Student: Which surface of the target does this antibody cover?

Tutor: It covers a mostly helical patch on an EthD domain-containing protein from Sphingomonadaceae, where charged side chains lie next to hydrophobic ones. All the structures here are computed, and every verdict on binding comes from a calculation on them, not from a measurement.

Student: The target sequence is: MTVTVITLLKRRQGMSPQDFRAYYEGNHRKIGEAVLSGYATRYVRRYLTPMDGIDEPFDFDVVMEIDFPDEPTRDACFAALGDPQTLAMIVEDEEKLFDRSRIRTFTVTESASVMAR

The starting antibody Fv is: VH: EVQLQESGPSLVKPSQTLSLTCSVTGDSITNGSWSWIRKFPGNKLEYMGYINDEGDTDYHPSLKSRISITRDTSKNQYYLQLNSVTTEDTATYYCASENEFVWGAGTTVTVSS VL: DIVLTQSPATLSVTPGDSVSLSCRASQSIFMLLHWYQQKSHESPRLLIKYAKTLQSGIPSRFSGSGSGTDFTLSINSVETEDFGMYFCQQSKENIHTFGGGTKLEIK

The predicted pose of the binder on its target:
């Protein structure tokens, strides 16, 4: 059964949504792919647009999803991210696009409805 | 499995335009980025440029003035056009999937009068 | 431009020897380095992506190490099928660059 981790992310102050997406997809994504390689089965950035068109300060800009094949693989991945050199480089790049005080990471328990055809 | 195959002329005269086609099967060219790479005599590899999932391109700085990469999503093909070729453009040309790290078989193009 | 320097240019070995191939980047590329093998008349085959991740179907005698600027491809107990060209590639920049290659040949 797939194991999912969700991270909520806010762009740093002074960054437009357009510049944020450009930096994330052009730069930070590559770091993410490298550090998740060998562990994750899926790495997704979902960019959020408020349906009411109102950009609230408390809103997040991205829901990021990482899927793993099992909990041991997830735990091994996060342990590897704890390597001081790896962590320092990740944090340095995160400061370029995220408000790091707002990074929130969650494990997920899913309950799904079966929808009629 | 994604597969790529290059096609086009094996001989082109100096000052002409080199045109190559990459035919892709096993994936849509609207998924991820697709590139052209060439290998010169002497085993030097040069990344020429790519076309991304939105159809945007970027090119090696030395080629920008004479290179074009385009695509036809209905045929699942993308193309290389290199203008004003010289003998220095003699190489084996590969197309490649950026997401899968898979290369085509390569096609050797000789630029000679 | 990020320059990748591979050494040695040629490595002559007997099957059963263990070898290390070097790739050095002109600036830090984190782990955004990939290793390819190319045999005569074949297209390049990916061996290792992101410095260390061995690809499916590649024998476990191959391994990669390094980060930043200094990277190594190791082959434990070279087999006759391993002879050929080896290239490193960086993907930190969208316009990638390759090393000059190392030829692994039989002694």
């Amino acid at each position: 059964m797939t194991v999912t981790v969700i991270t909520l992310l806010k762009r740093r102050q002074g960054m437009s949504p357009q510049d944020f997406r450009a930096y994330y997809e052009g730069n930070h994504r590559k770091i993410g792919e490298a550090v998740l390689s060998g562990y994750a089965t899926r790495y997704v950035r979902r960019y959020l647009t408020p349906m009411d068109g109102i950009d609230e300060p408390f809103d997040f800009d991205v829901v990021m999803e990482i899927d793993f094949p099992d909990e041991p693989t997830r735990d091994a991945c996060f342990a590897a991210l704890g390597d001081p050199q790896t962590l320092a480089m990740i944090v340095e790049d995160e400061e370029k696009l995220f408000d790091r005080s707002r990074i929130r990471t969650f494990t997920v328990t899913e309950s799904a409805s079966v929808m009629a055809r | 499995e994604v597969q790529l195959q290059e096609s086009g002329p094996s001989l082109v005269k100096p000052s002409q335009t080199l045109s190559l086609t990459c035919s892709v099967t096993g994936d849509s060219i609207t998924n991820g980025s697709w590139s052209w790479i060439r290998k010169f005599p002497g085993n030097k590899l040069e990344y020429m440029g790519y076309i991304n999932d939105e159809g945007d391109t970027d090119y090696h700085p030395s080629l920008k003035s004479r290179i074009s990469i385009t695509r036809d999503t209905s045929k699942n093909q993308y193309y290389l056009q290199l203008n004003s070729v010289t003998t220095e453009d003699t190489a084996t040309y590969y197309c490649a999937s950026e997401n899968e790290f898979v290369w085509g078989a390569g096609t050797t193009v000789t630029v000679s009068s | 431009d990020i320059v990748l320097t591979q050494s040695p240019a040629t490595l002559s070995v007997t099957p059963g020897d263990s070898v290390s191939l070097s790739c050095r980047a002109s600036q830090s590329i984190f782990m955004l380095l990939h290793w390819y093998q190319q045999k005569s008349h074949e297209s390049p085959r990916l061996l290792i992506k992101y410095a260390k991740t061995l690809q499916s179907g590649i024998p476990s005698r191959f391994s990669g190490s390094g980060s930043g600027t200094d990277f190594t491809l190791s082959i434990n107990s070279v087999e006759t099928e391993d002879f050929g060209m080896y290239f490193c590639q960086q993907s930190k920049e969208n316009i990638h660059t390759f090393g000059g290659g190392t030829k692994l040949e039989i002694k």

How do they meet?

Tutor: I number each chain sequentially, without an antibody numbering scheme. Light-chain F30 rests against target I31, V35 and M89, and light-chain L32 against target K30. Light-chain Y50 hydrogen-bonds to target E33 and lies over E33, A34 and S37, while light-chain T53 hydrogen-bonds to S37. Target K30 also forms hydrogen bonds with light-chain N94 and the backbone of light-chain K92. This design is our first template, the best so far, against which each round is judged.

Student: What does light-chain Y50V, in CDR-L2, do?

Tutor: Predicted binding is far weaker, so the template stays. The variant has no reliable placement on the target, which leaves no new contacts to read. Valine is short and has no hydroxyl, so it probably can neither cover target A34 and S37 as tyrosine does nor replace the hydrogen bond to E33.

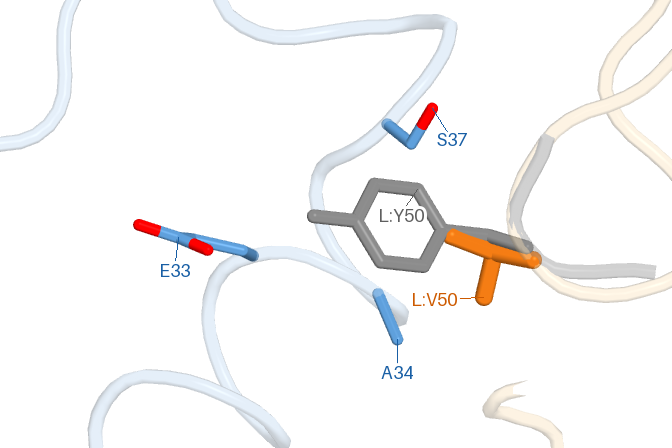
Light-chain Y50V is laid onto the earlier pose near target E33, A34 and S37, with the old side chain gray, the new one orange and target residues blue. Throughout, dashed lines are the polar contacts of just the one model drawn; only those that persist from model to model count as bonds in the text.

Student: How about light-chain E93Y, in CDR-L3?

Tutor: Predicted binding is about the same, and the change is not kept. Glutamate and tyrosine both only graze target K30. Elsewhere, light-chain T53 settles against target S37, while the backbone hydrogen bond from light-chain K92 to K30 disappears. Position 93 seems too peripheral for its charge or a ring to matter much.

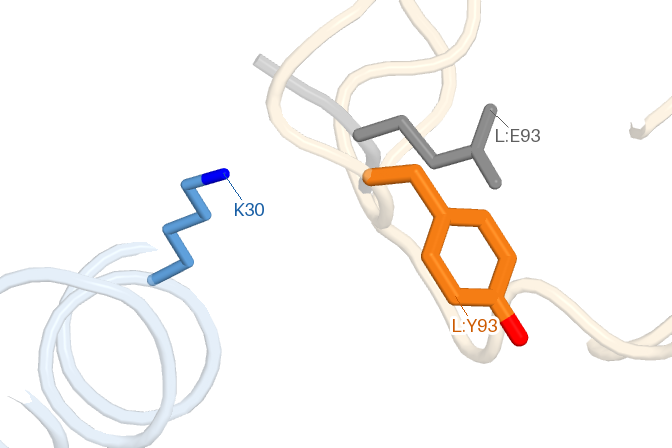
Light-chain E93Y is shown beside target K30.

Student: What happens with light-chain T53R and N94R together?

Tutor: The pair makes predicted binding much weaker and is dropped. The old side chains hydrogen-bond to target S37 and K30 respectively, but with the arginines no dependable pose emerges. Arginine is long and positive, so it could crowd position 53 or repel K30 from position 94. This round cannot say which is responsible.

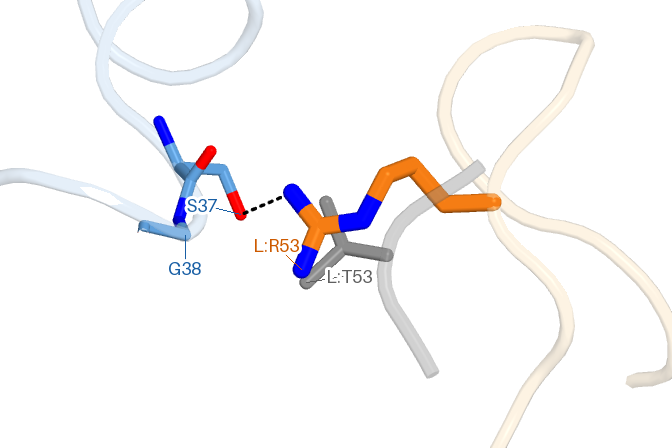
Light-chain T53R is shown with target S37 and G38.

Student: And light-chain F30L, in CDR-L1?

Tutor: Predicted binding is weaker, so phenylalanine stays. Its ring lies on the hydrophobic cluster of target I31, V35 and M89, whereas the leucine variant cannot be placed with confidence. Leucine is hydrophobic too, which suggests that the breadth and flat shape of the ring matter.

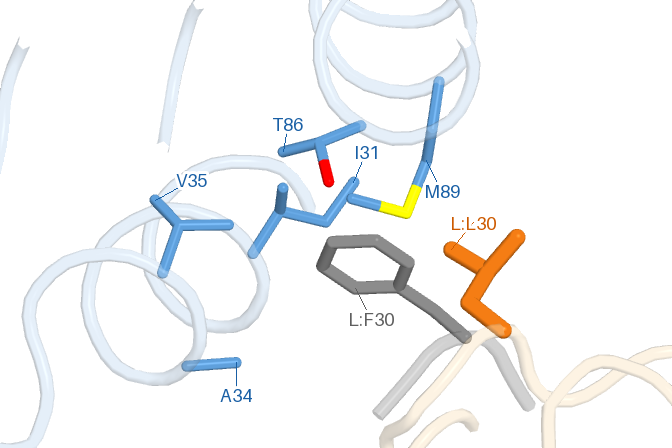
Light-chain F30L is shown among target I31, A34, V35, T86 and M89.

Student: What about light-chain Y50W with light-chain S91G?

Tutor: That combination is predicted to bind far more weakly and is discarded. In the template, Y50 bonds to target E33 and S91 just brushes target K30; the variant's position is uncertain. Tryptophan is bulkier than tyrosine and lacks its hydroxyl, while glycine may loosen CDR-L3. Either could contribute.

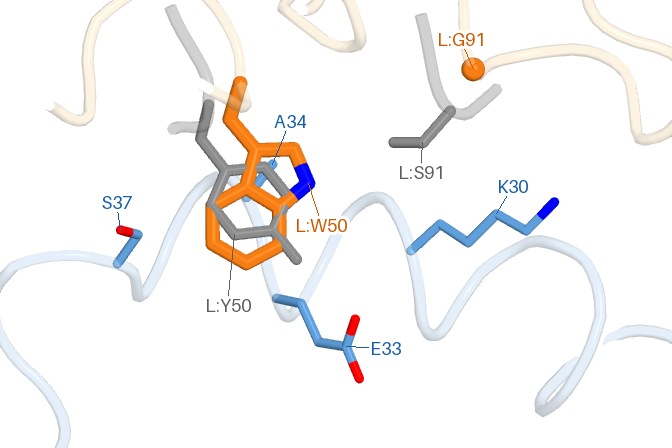
Light-chain Y50W and S91G are shown with target K30, E33, A34 and S37.

Student: Light-chain K92E reverses a charge. How does it fare?

Tutor: Predicted binding hardly moves, and the template keeps lysine. Both residues hydrogen-bond to target K30 through the backbone, which any ordinary side chain would leave available. The glutamate forms no salt bridge with K30, so being near an opposite charge apparently is not enough.

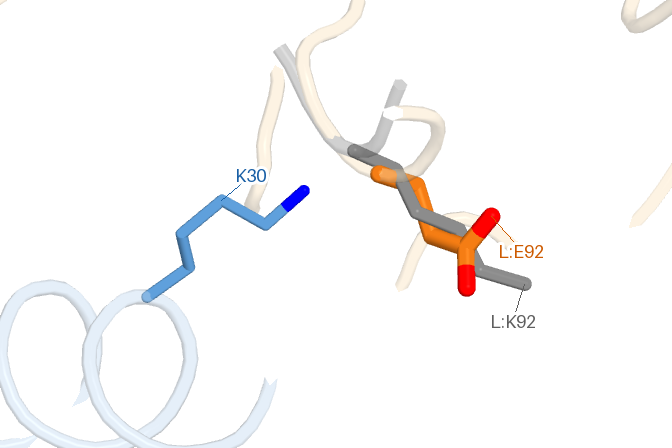
Light-chain K92E is shown next to target K30.

Student: What does heavy-chain S33F, in CDR-H1, do?

Tutor: It gives stronger predicted binding and becomes the new template. Serine has no consistent contact with the target, but phenylalanine lies against target E25 and G26. Glycine has no side chain, so it plausibly leaves a flat stretch of helix for a ring to cover.

Other contacts shift too. Heavy-chain D53 gains a salt bridge with target R21, and light-chain T53 comes to rest on target S37. Light-chain Y50 leaves S37, and light-chain K92 and N94 lose their hydrogen bonds to target K30. The new heavy-chain contacts appear to outweigh those losses.

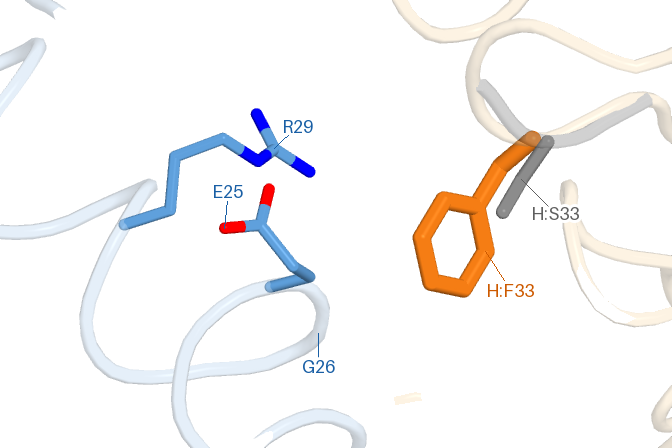
Heavy-chain S33F is shown with target E25, G26 and R29, the old binder laid onto the new pose.

Student: And light-chain N94T on that template?

Tutor: Predicted binding is stronger, so T94 is carried forward alongside heavy-chain F33. Asparagine and threonine both make only glancing contact with target G26, N27 and K30, so the contacts do not explain the gain.

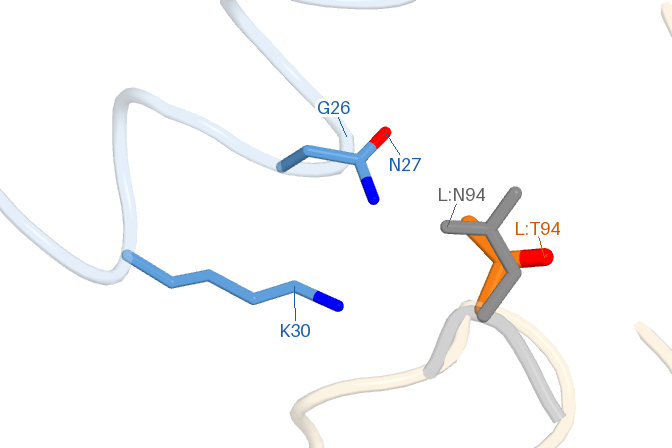
Light-chain N94T is shown near target G26, N27 and K30.

Student: How does heavy-chain N31S, in CDR-H1, turn out?

Tutor: There is no real difference in predicted binding, and N31 stays. Neither side chain holds a contact with the target, so exchanging these small polar residues probably leaves the interface alone.

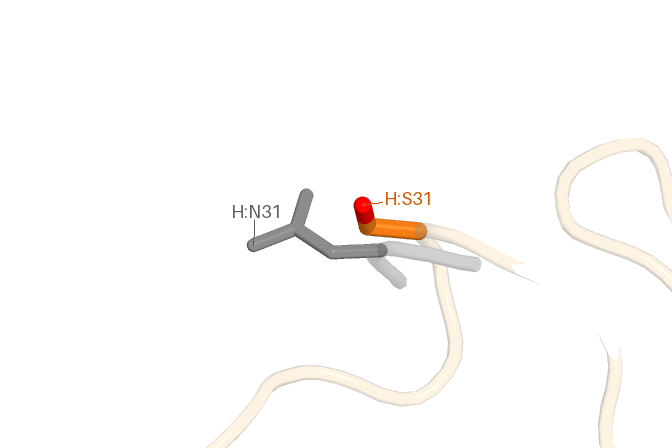
Heavy-chain N31S is shown, with no target residue close enough to draw.

Student: What comes of heavy-chain F33N with light-chain Y50H?

Tutor: Predicted binding is far weaker, and neither is adopted. Asparagine loses the phenylalanine's contact with target E25 and G26. Histidine keeps only target A34, giving up the tyrosine's contact with K30 and E33, including the hydrogen bond. Light-chain T53 also leaves target S37 and light-chain S91 leaves K30, although light-chain F30 picks up I31. Both new side chains cover less surface, which probably hurts, but their shares cannot be separated.

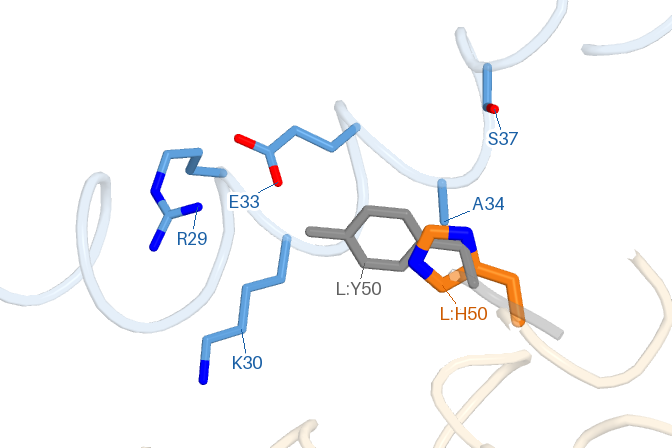
Light-chain Y50H is shown with target R29, K30, E33, A34 and S37.

Student: What about heavy-chain N52S and E54M, in CDR-H2?

Tutor: Together they strengthen predicted binding, and both join the template. Position 52 has no lasting target contact before or after. At 54, glutamate lies against target R21 and forms a salt bridge with it; methionine gives up that bridge but covers both R21 and A22. Meanwhile, heavy-chain D53 ends up near the like-charged target E25.

Methionine may suit the nonpolar stem of R21 and the methyl group of A22, with D53 still supplying an opposite charge for the arginine. But S52 could also affect the loop's shape, so the credit belongs to the pair.

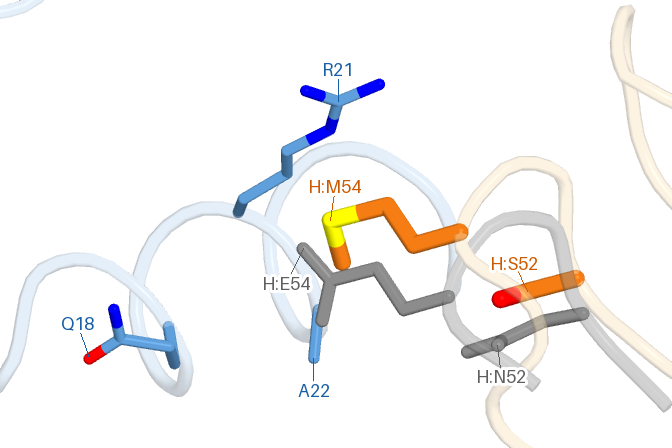
Heavy-chain E54M and N52S are shown with target Q18, R21 and A22.

Student: And light-chain H96K, in CDR-L3?

Tutor: Much weaker binding is predicted, so histidine stays. H96 hydrogen-bonds to target K30. With lysine, the antibody adopts a different pose, in which K96 forms a salt bridge with target D83. A likely reading is that lysine cannot accept the hydrogen bond and repels K30, and that the new bridge does not make up for the original arrangement.

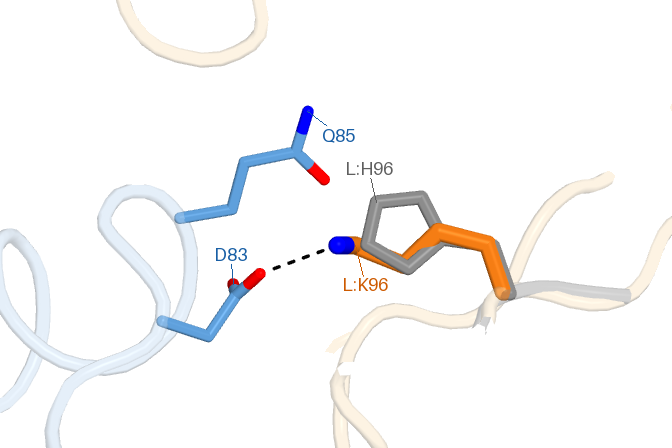
Light-chain H96K is shown with target D83 and Q85, the old binder laid onto the new pose.

Student: What does light-chain L32F, in CDR-L1, do?

Tutor: Predicted binding falls sharply, and the template is unchanged. Leucine nestles against target K30 and I31, while the phenylalanine variant finds no trustworthy pose. The space may be too tight for a rigid ring, even though one suits nearby light-chain position 30.

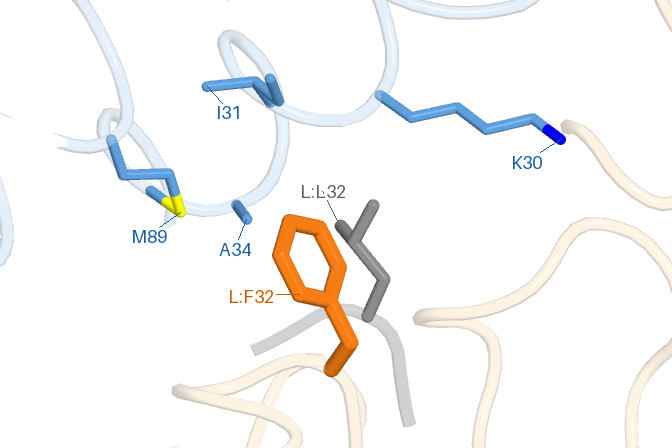
Light-chain L32F is shown among target K30, I31, A34 and M89.

Student: How about heavy-chain I29V, in CDR-H1?

Tutor: Predicted binding stays level, and I29 is retained. Neither residue makes steady contact with the target, and the loop seems to tolerate a slightly smaller side chain.

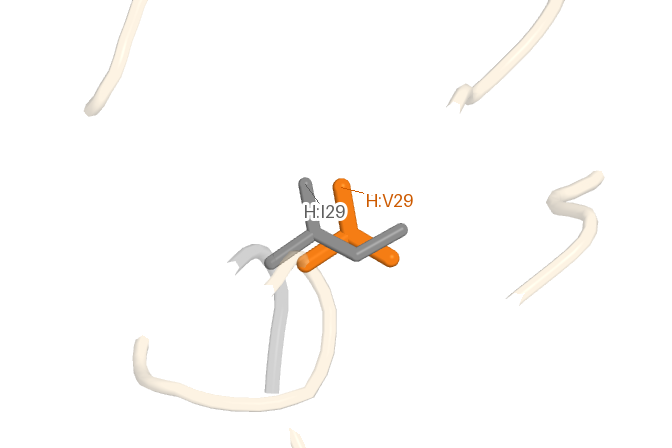
Heavy-chain I29V is shown, with no target residue near enough to appear.

Student: And light-chain Y50D?

Tutor: Predicted binding is weaker, so tyrosine stays. Aspartate still touches target A34 but loses both the packing and the hydrogen bond with E33, and light-chain T53 comes away from target S37. Aspartate is short and shares the charge of E33. Like the other replacements at 50, it lacks a ring tipped with a hydroxyl, which may be what this spot needs.

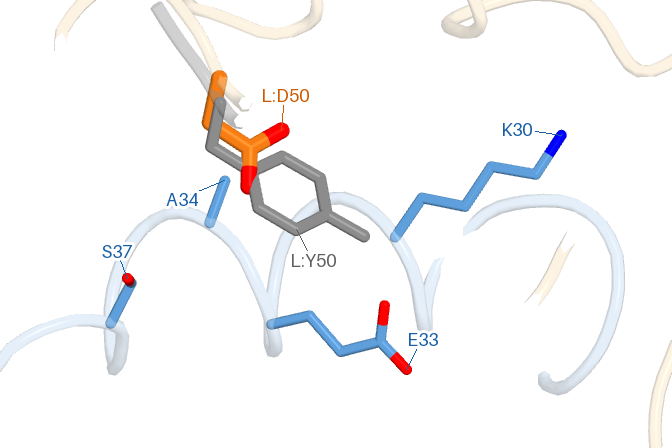
Light-chain Y50D is shown with target K30, E33, A34 and S37.

Student: Which design is best overall?

Tutor: It is the template carrying heavy-chain S33F, N52S and E54M with light-chain N94T. Its predicted binding is far stronger than the starting design's, though the modelled interface is only moderately confident.

Its sequence is: VH: EVQLQESGPSLVKPSQTLSLTCSVTGDSITNGFWSWIRKFPGNKLEYMGYISDMGDTDYHPSLKSRISITRDTSKNQYYLQLNSVTTEDTATYYCASENEFVWGAGTTVTVSS VL: DIVLTQSPATLSVTPGDSVSLSCRASQSIFMLLHWYQQKSHESPRLLIKYAKTLQSGIPSRFSGSGSGTDFTLSINSVETEDFGMYFCQQSKETIHTFGGGTKLEIK

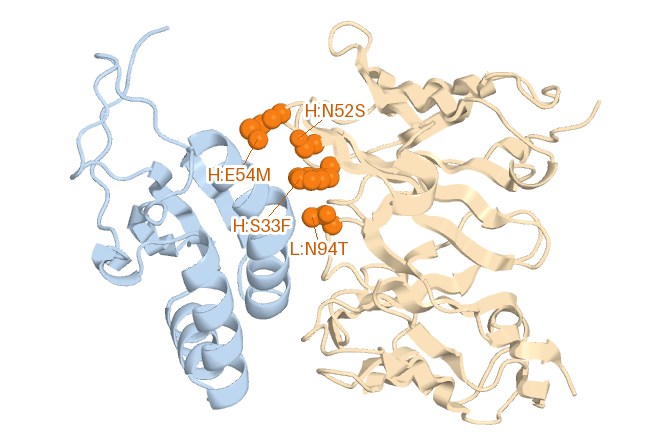
The whole final complex is shown with the target pale blue, the binder pale orange and the side chains that differ from the start as orange spheres.

Student: So what does this target want from a binder?

Tutor: The predictions favor keeping the light-chain core: a broad ring at 30 against target V35, T86 and M89, leucine at 32 against K30 and I31, and tyrosine at 50 to cover E33 and A34 and hydrogen-bond to E33. Target K30 is met by uncharged partners, light-chain H96 and the backbone of S91. Compact light-chain threonines at 53 and 94 sit against target S37 and G26.

They also favor extending along the helix with the heavy chain: a ring at 33 over target E25 and G26, aspartate at 53 opposite R21, and methionine at 54 over R21 and A22, supported only together with serine at 52.

They argue against shrinking light-chain 30, enlarging light-chain 32, replacing light-chain Y50, putting lysine at light-chain 96, or placing arginines at light-chain 53 and 94 together. The changes tried at light-chain 92 and 93 and heavy-chain 29 and 31 make little predicted difference, so the side chains that directly meet the target deserve the most attention.